# Nanobody designs against a ribosomal protein acetyltransferase

The target was the [ribosomal protein bS18]-alanine N-acetyltransferase from Sphingomonadales.

Target sequence: MTEAFSPEFGESWNENQCRSMLSLPGTKLILAQTNQDYCGFIISRTVLDEEELLMIAVSPGYQKKGLGRILLKKLIENARNRGITSIFLEVRSTNKAQILYGKFGFQKIGFRKAYYTGNDAQKFDAISYRLDL

Starting nanobody, numbered sequentially: QVQLVESGGGLVQAGGSLRLSCGASGTIGFIIIYGWYRQASGKQRELVASIFVGGITNYADSVKGRFTISRDNAKNTVYLQMNSLKPEDTAVYYCKAYTVPDMTLNSYWGQGTQVTVSS

In silico complex, binder last:
Amino acid sequence: MTEAFSPEFGESWNENQCRSMLSLPGTKLILAQTNQDYCGFIISRTVLDEEELLMIAVSPGYQKKGLGRILLKKLIENARNRGITSIFLEVRSTNKAQILYGKFGFQKIGFRKAYYTGNDAQKFDAISYRLDL
Amino acid sequence: QVQLVESGGGLVQAGGSLRLSCGASGTIGFIIIYGWYRQASGKQRELVASIFVGGITNYADSVKGRFTISRDNAKNTVYLQMNSLKPEDTAVYYCKAYTVPDMTLNSYWGQGTQVTVSS
């Protein structure tokens, strides 16, 4: 099941990656907004009984207000209600969102040494996580 | 930083059409969402329409079927085609662009362009 993840869907997306993912069947969007602004969102994709968290983003004004936790709770509740059995994701090893994922019980399931992204010579490791529902 | 410049506003009679444009310049990163907002005199700014990079759109109920948002990623430009305009559409229209560096949803406003719909 971990082979369902694409390495091009790491913590930073380029334009082509975002366009491709948002066009795929089973892509879902959870938006957080006021009547005047978008505050954050989750993009995920359902394949069979699994959900992949593709992107989570929160505006600076809401990062200290726990909006990331709220969005992730919504994703998990929505997935459970649809009979999803696991949620998975992949991040760079340096991504601090891992703290948030750990608090929700996501467990490391894979590691890719020296995963290359972008055009600099610096390489970054990728870590895969899964939450069993 | 992203800089946004709106154009295409003006005075139009009820029933008419206008097309707003918003060009993005400066340090151009990846823009995941463009939005058009409007603010009528004495009112709160409200979302009118938005478009994600993949083409998913959202419209306020008051403009559904009359307004169309589109984007040209090669030109870093977003458009709002406004048809069947009503006096209630009179407002300053603002472009907003959202970027997503590292889990942070950053955004940038344009300066606004006036749309006035006469009865």

All structures and outcomes described here were computed, not measured.

## 1. Positions 33, 56 and 58

The first design mutated the nanobody's Ile33 to Val (CDR1), Ile56 to Tyr and Asn58 to Gly (both CDR2), and the modelled interface deteriorated. Originally, Ile33 lay against target Tyr38, Asn58 hydrogen-bonded to it, and Ile56 grazed target Leu22. Glycine cannot form that side-chain bond, but the mutant could not be placed reliably, so the cause remained uncertain.

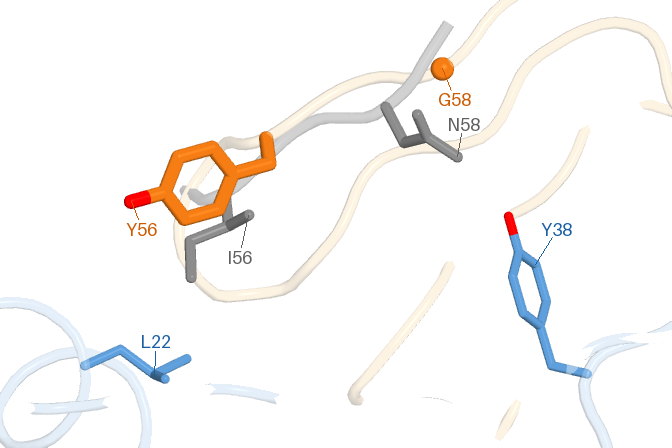
Ile56 to Tyr and Asn58 to Gly, with old side chains gray, new ones orange, and target Leu22 and Tyr38 blue. In every panel, a dashed line is a polar contact in that particular model; some don't hold up in repeat predictions, and the text doesn't count them.

## 2. Positions 50 and 100

Mutating Ser50 to Thr (CDR2) and Val100 to Leu (CDR3) gave a poorer predicted binder than the start. Ser50 had hydrogen-bonded to target Tyr38, and Val100 had rested on target Phe41. Each replacement added a carbon, possibly crowding these aromatic rings, though no dependable pose emerged to show it.

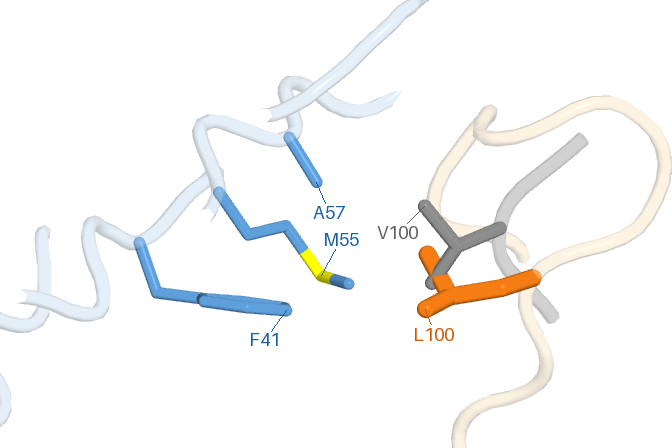
Val100 to Leu, with target Phe41, Met55 and Ala57.

## 3. Positions 30, 32 and 33

With Phe30 to His, Ile32 to Pro and Ile33 to Arg in CDR1, the nanobody was far less likely to bind, by the model. Phe30 had covered target Asn14, Glu15 and Cys18, while the isoleucines met target Phe41 and Tyr38. The new pose was uncertain; proline may have distorted the loop, or arginine brought charge into a nonpolar contact.

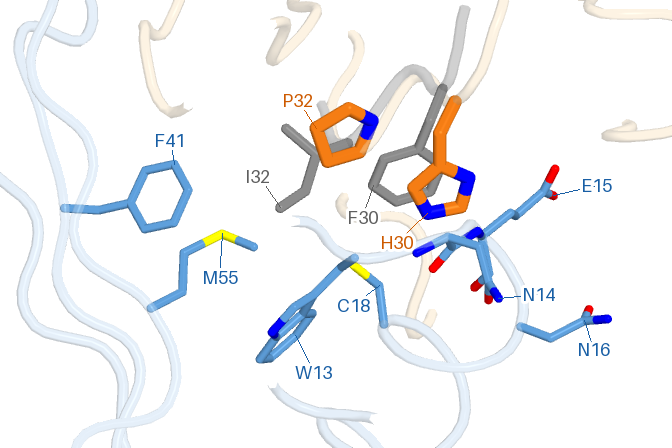
Phe30 to His and Ile32 to Pro, overlaid on the earlier pose, with target Asn14, Glu15, Cys18 and Phe41.

## 4. Positions 54 and 103

Gly54 to Trp (CDR2) and Met103 to Ser (CDR3) improved the modelled interface, making this the best design so far. Where glycine had only skimmed the surface, tryptophan reached the hydrophobic target residues Leu29 and Ile43. Serine gave up methionine's contact with target Ala97, kept the backbone hydrogen bond to target Val58, and added bonds to target Asn95 and the Ile56 backbone. Either mutation could have helped. The pose also shifted, costing nanobody Asn58 its bond to target Tyr38.

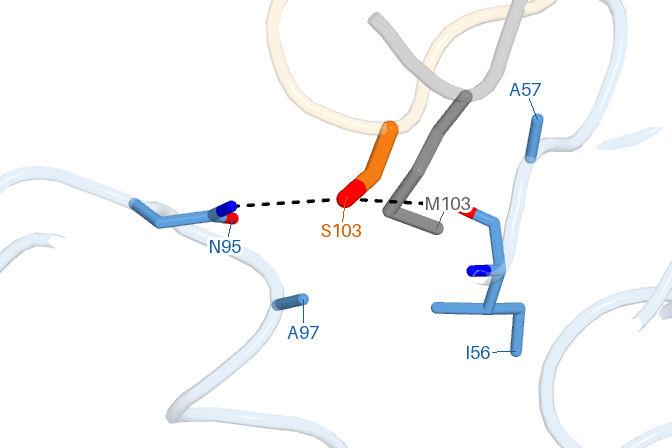
Met103 to Ser, with target Ile56, Ala57, Asn95 and Ala97.

## 5. Positions 98, 103 and 105

A much poorer predicted binder than design 4 resulted from Tyr98 to Asp, Ser103 to Asp and Leu105 to Tyr, all in CDR3. Tyr98 had hydrogen-bonded to target Asp37, which an aspartate might repel. Ser103's bonds were also at risk, as was Leu105's fit against target Tyr38, Phe41 and Ala57. No trustworthy pose distinguished these possibilities.

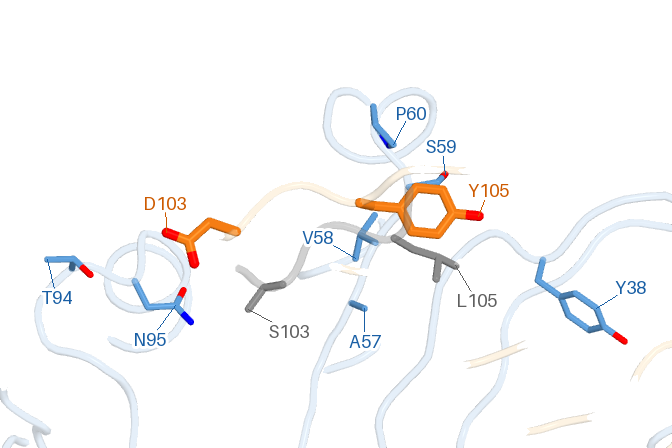
Leu105 to Tyr and Ser103 to Asp, overlaid on the earlier pose, with target Tyr38, Ala57, Val58 and Asn95.

## 6. Positions 29 and 53

The modelled interface deteriorated relative to design 4 after Gly29 to Leu (CDR1) and Val53 to Ile (CDR2). Neither position touched the target consistently, before or after, so the contacts did not explain the result.

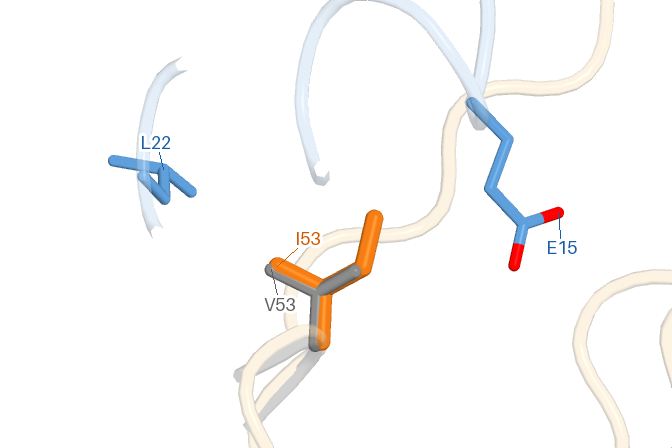
Val53 to Ile, with the old nanobody overlaid on the new pose beside target Glu15 and Leu22.

## 7. Positions 52, 58 and 98

Phe52 to Leu and Asn58 to Asp in CDR2, with Tyr98 to Lys in CDR3, made binding far less likely, by the model. In design 4, Phe52 met target Leu31 and Tyr38, Asn58 brushed Tyr38, and Tyr98 lay against it while bonding to target Asp37. The mutant had no reliable placement. Lysine could complement Asp37's charge, but the lost tyrosine ring may have mattered more.

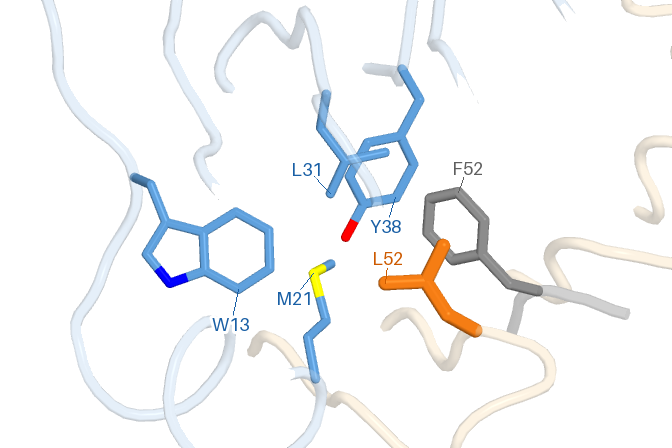
Phe52 to Leu, with target Met21, Leu31 and Tyr38.

## 8. Positions 30, 32 and 54

Phe30 to Val and Ile32 to Val (CDR1), with Trp54 to Pro (CDR2), left the modelled interface about as good as that of design 4, which was retained. Position 30 lost a faint contact with target Met55, position 32 loosened from target Phe41, and proline abandoned target Leu29 and Ile43. In the shifted pose, nanobody Asn58 regained its bond to target Tyr38, perhaps compensating. Trp54 thus appeared dispensable here.

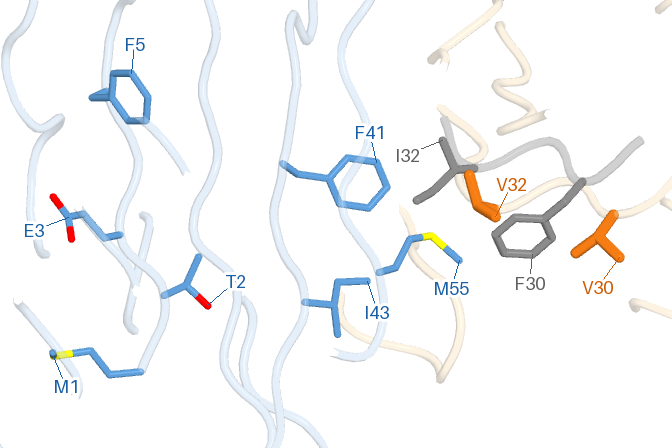
Phe30 to Val and Ile32 to Val, with target Phe41, Ile43 and Met55.

## 9. Positions 32, 53 and 101

Ile32 to Trp (CDR1), Val53 to Ile (CDR2) and Pro101 to Arg (CDR3) yielded a better predicted binder, which replaced design 4 as the best design so far. Ile32 had rested on target Phe41 alone, whereas tryptophan's broad ring also covered target Cys18, Ile43 and Met55. Ile53 and Arg101 gained only glancing contacts, with target Leu22 and Glu11 respectively. Burial of the hydrophobic patch was therefore the likeliest explanation, although it was not tested separately.

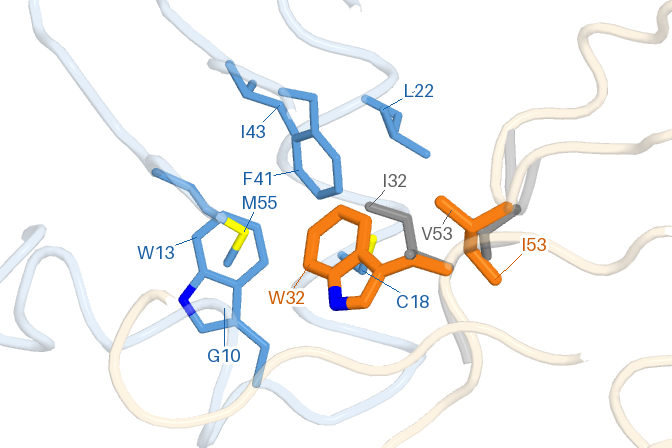
Ile32 to Trp and Val53 to Ile, with the old nanobody overlaid on the new pose beside target Cys18, Leu22, Phe41, Ile43 and Met55.

## 10. Positions 53, 54 and 102

Reverting Ile53 to Val and Trp54 to Gly (CDR2), together with Asp102 to Gly (CDR3), produced a poorer predicted binder than design 9. Val53 settled against target Leu22, but Gly54 lost target Leu29 and Ile43. Gly102 removed a negative charge near target Glu8 and Glu11, along with a backbone bond to Glu11. Lost contacts or added flexibility may have outweighed the reduced repulsion.

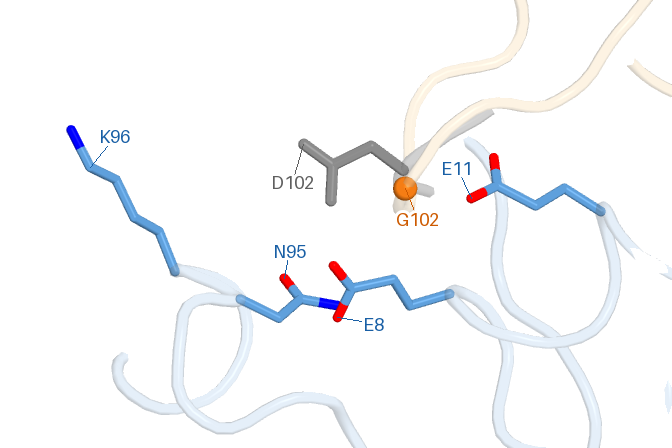
Asp102 to Gly, with target Glu8, Glu11 and Asn95.

## 11. Positions 30, 33 and 100

After Phe30 to Thr and Ile33 to Arg (CDR1) and Val100 to Ile (CDR3), the modelled interface deteriorated sharply. In design 9, Phe30 covered target Asn14, Glu15 and Cys18, Ile33 met target Tyr38, and Val100 nestled among target Phe41, Met55 and Ala57. The mutant's orientation was unresolved. As in designs 2 and 3, extra bulk at 100 or charge at 33 was a plausible cause.

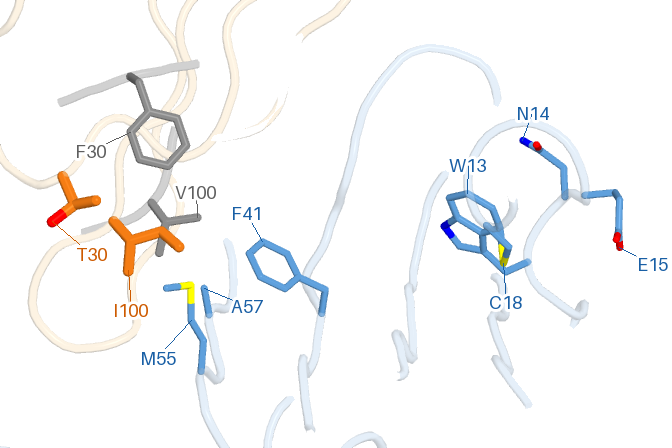
Val100 to Ile and Phe30 to Thr, with target Asn14, Glu15, Cys18, Phe41, Met55 and Ala57.

## 12. Positions 52, 98 and 103

The design carrying Phe52 to Ile (CDR2), Tyr98 to Leu and Ser103 to Gly (CDR3) was a far poorer predicted binder than design 9. Ile52 lost target Leu31 and Tyr38, while Leu98 scarcely reached Tyr38 and could not bond to target Asp37. Gly103 kept the backbone bond to target Val58 but not those to Ile56 and Asn95, suggesting that backbone pairing alone was insufficient.

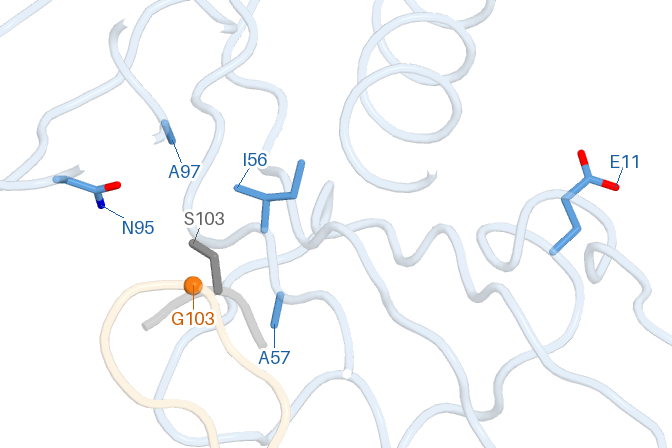
Ser103 to Gly, with target Ile56, Ala57 and Asn95.

## 13. Positions 54, 100 and 103

By the model, Trp54 to Leu (CDR2), Val100 to Arg and Ser103 to Thr (CDR3) made binding much less likely. Leu54 retained target Leu22 but not Leu29 or Ile43. Arg100 lost target Phe41 and placed a charged side chain beside nonpolar Met55 and Ala57. Despite its hydroxyl, Thr103 lost the bonds to target Ile56 and Asn95, perhaps because its methyl group hindered the required orientation.

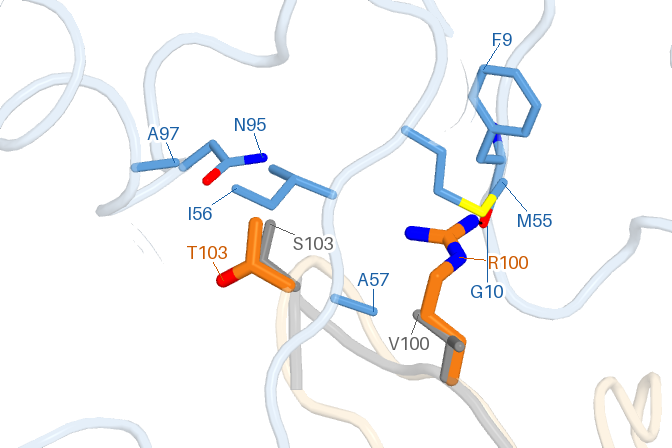
Ser103 to Thr and Val100 to Arg, with target Met55, Ile56, Ala57 and Asn95.

## 14. Positions 96, 100 and 105

The CDR3 mutations Lys96 to Asn, Val100 to His and Leu105 to Met caused a large deterioration of the modelled interface, leaving design 9 ahead. Neutral asparagine could not preserve Lys96's salt bridge with target Asp37. Histidine and methionine may also have fitted poorly against target Phe41 and Ala57, but no credible pose was available to check.

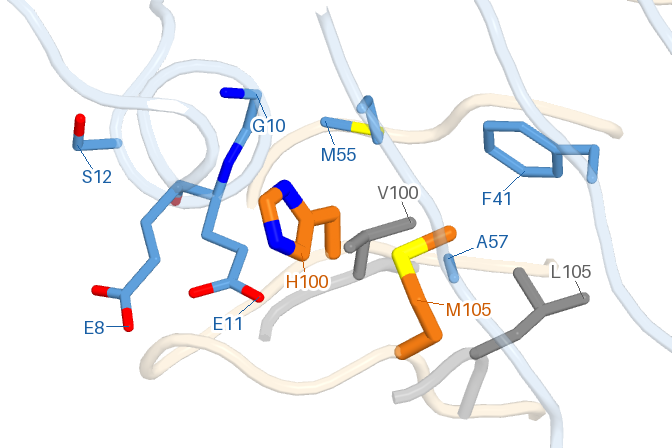
Leu105 to Met and Val100 to His, overlaid on the earlier pose, with target Phe41, Met55 and Ala57.

## 15. Positions 30, 33 and 52

Phe30 to Arg and Ile33 to Val (CDR1), with Phe52 to Leu (CDR2), improved the modelled interface over design 9 and gave the best design so far. Arg30 relinquished target Asn14, Glu15 and Cys18, while the smaller Val33 and Leu52 both stayed against target Tyr38. The pose shifted, and nanobody Asp102 formed a salt bridge with target Arg92, possibly explaining the gain despite nanobody Arg101's like charge nearby. Val33 and Leu52 had each appeared in poorer designs (1 and 7), so their effects probably depended on accompanying residues.

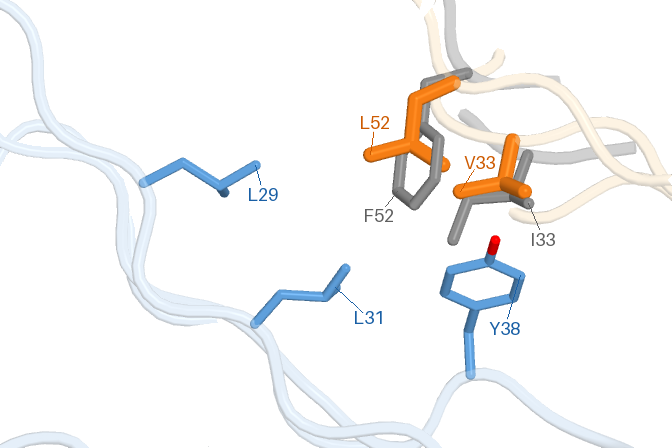
Phe52 to Leu and Ile33 to Val, with target Leu29, Leu31 and Tyr38.

## 16. Positions 32 and 102

Compared with design 15, Trp32 to Leu (CDR1) and Asp102 to Gly (CDR3) gave a much poorer predicted binder. Leucine reached target Phe41 but not Ile43 or Met55, and glycine abolished the salt bridge with target Arg92. The pose moved, and nanobody Ser103 lost its bond to target Ile56. Either mutation could have been responsible.

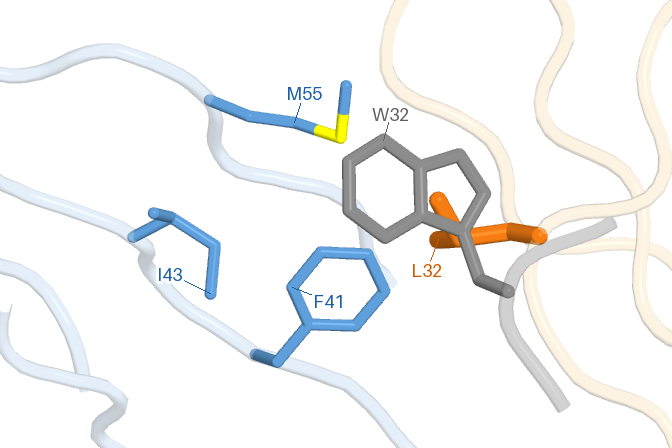
Trp32 to Leu, with target Phe41, Ile43 and Met55.

## 17. Positions 50, 103 and 105

Ser50 to Tyr (CDR2), Ser103 to Arg and Leu105 to Ala (CDR3) left the nanobody far less likely to bind than design 15, by the model. Ser50 had bonded to target Tyr38, and Ser103 to target Ile56 and Asn95. Bulky replacements probably crowded those sites, while alanine offered little to cover target Tyr38 and Ala57. The model did not settle on a convincing pose.

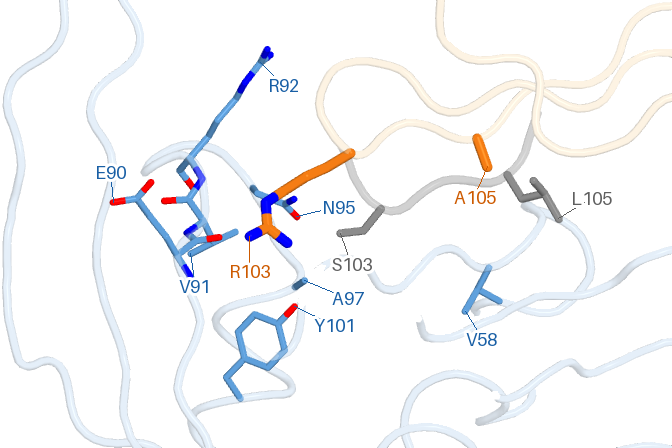
Ser103 to Arg and Leu105 to Ala, overlaid on the earlier pose, with target Val58, Arg92 and Asn95.

## What the predictions favored

Design 15 was the best overall, a far better predicted binder than the start, with a confidently modelled interface. It carried the mutations of designs 4, 9 and 15.

Final sequence: QVQLVESGGGLVQAGGSLRLSCGASGTIGRIWVYGWYRQASGKQRELVASILIWGITNYADSVKGRFTISRDNAKNTVYLQMNSLKPEDTAVYYCKAYTVRDSTLNSYWGQGTQVTVSS

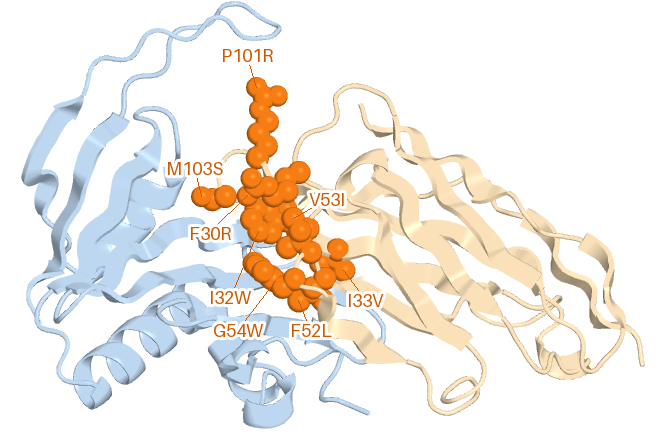
The final complex, with the target pale blue, the nanobody pale orange and side chains differing from the start as orange spheres.

Because mutations were always combined, individual preferences remained inferences. The predictions favored covering target Phe41, Ile43, Met55 and Ala57 with a broad aromatic at nanobody position 32 and a compact valine at 100. Around target Tyr38, they favored aliphatic side chains at 33, 52 and 105, a small hydroxyl at 50, and Tyr98, which joined Lys96 in engaging target Asp37.

The favored CDR3 paired with the target Val58 backbone through positions 103 and 105. Ser103 also bonded to target Ile56 and Asn95, Thr104 to target Gln63, and acidic Asp102 paired with target Arg92. Trp54 added hydrophobic contact but was not always needed, and position 30 required no target contact.

The predictions argued against enlarging positions 50 or 100, placing arginine at 33, replacing Tyr98 or Leu105, putting glycine at 102, and exchanging Ser103 for glycine, threonine or a charged residue.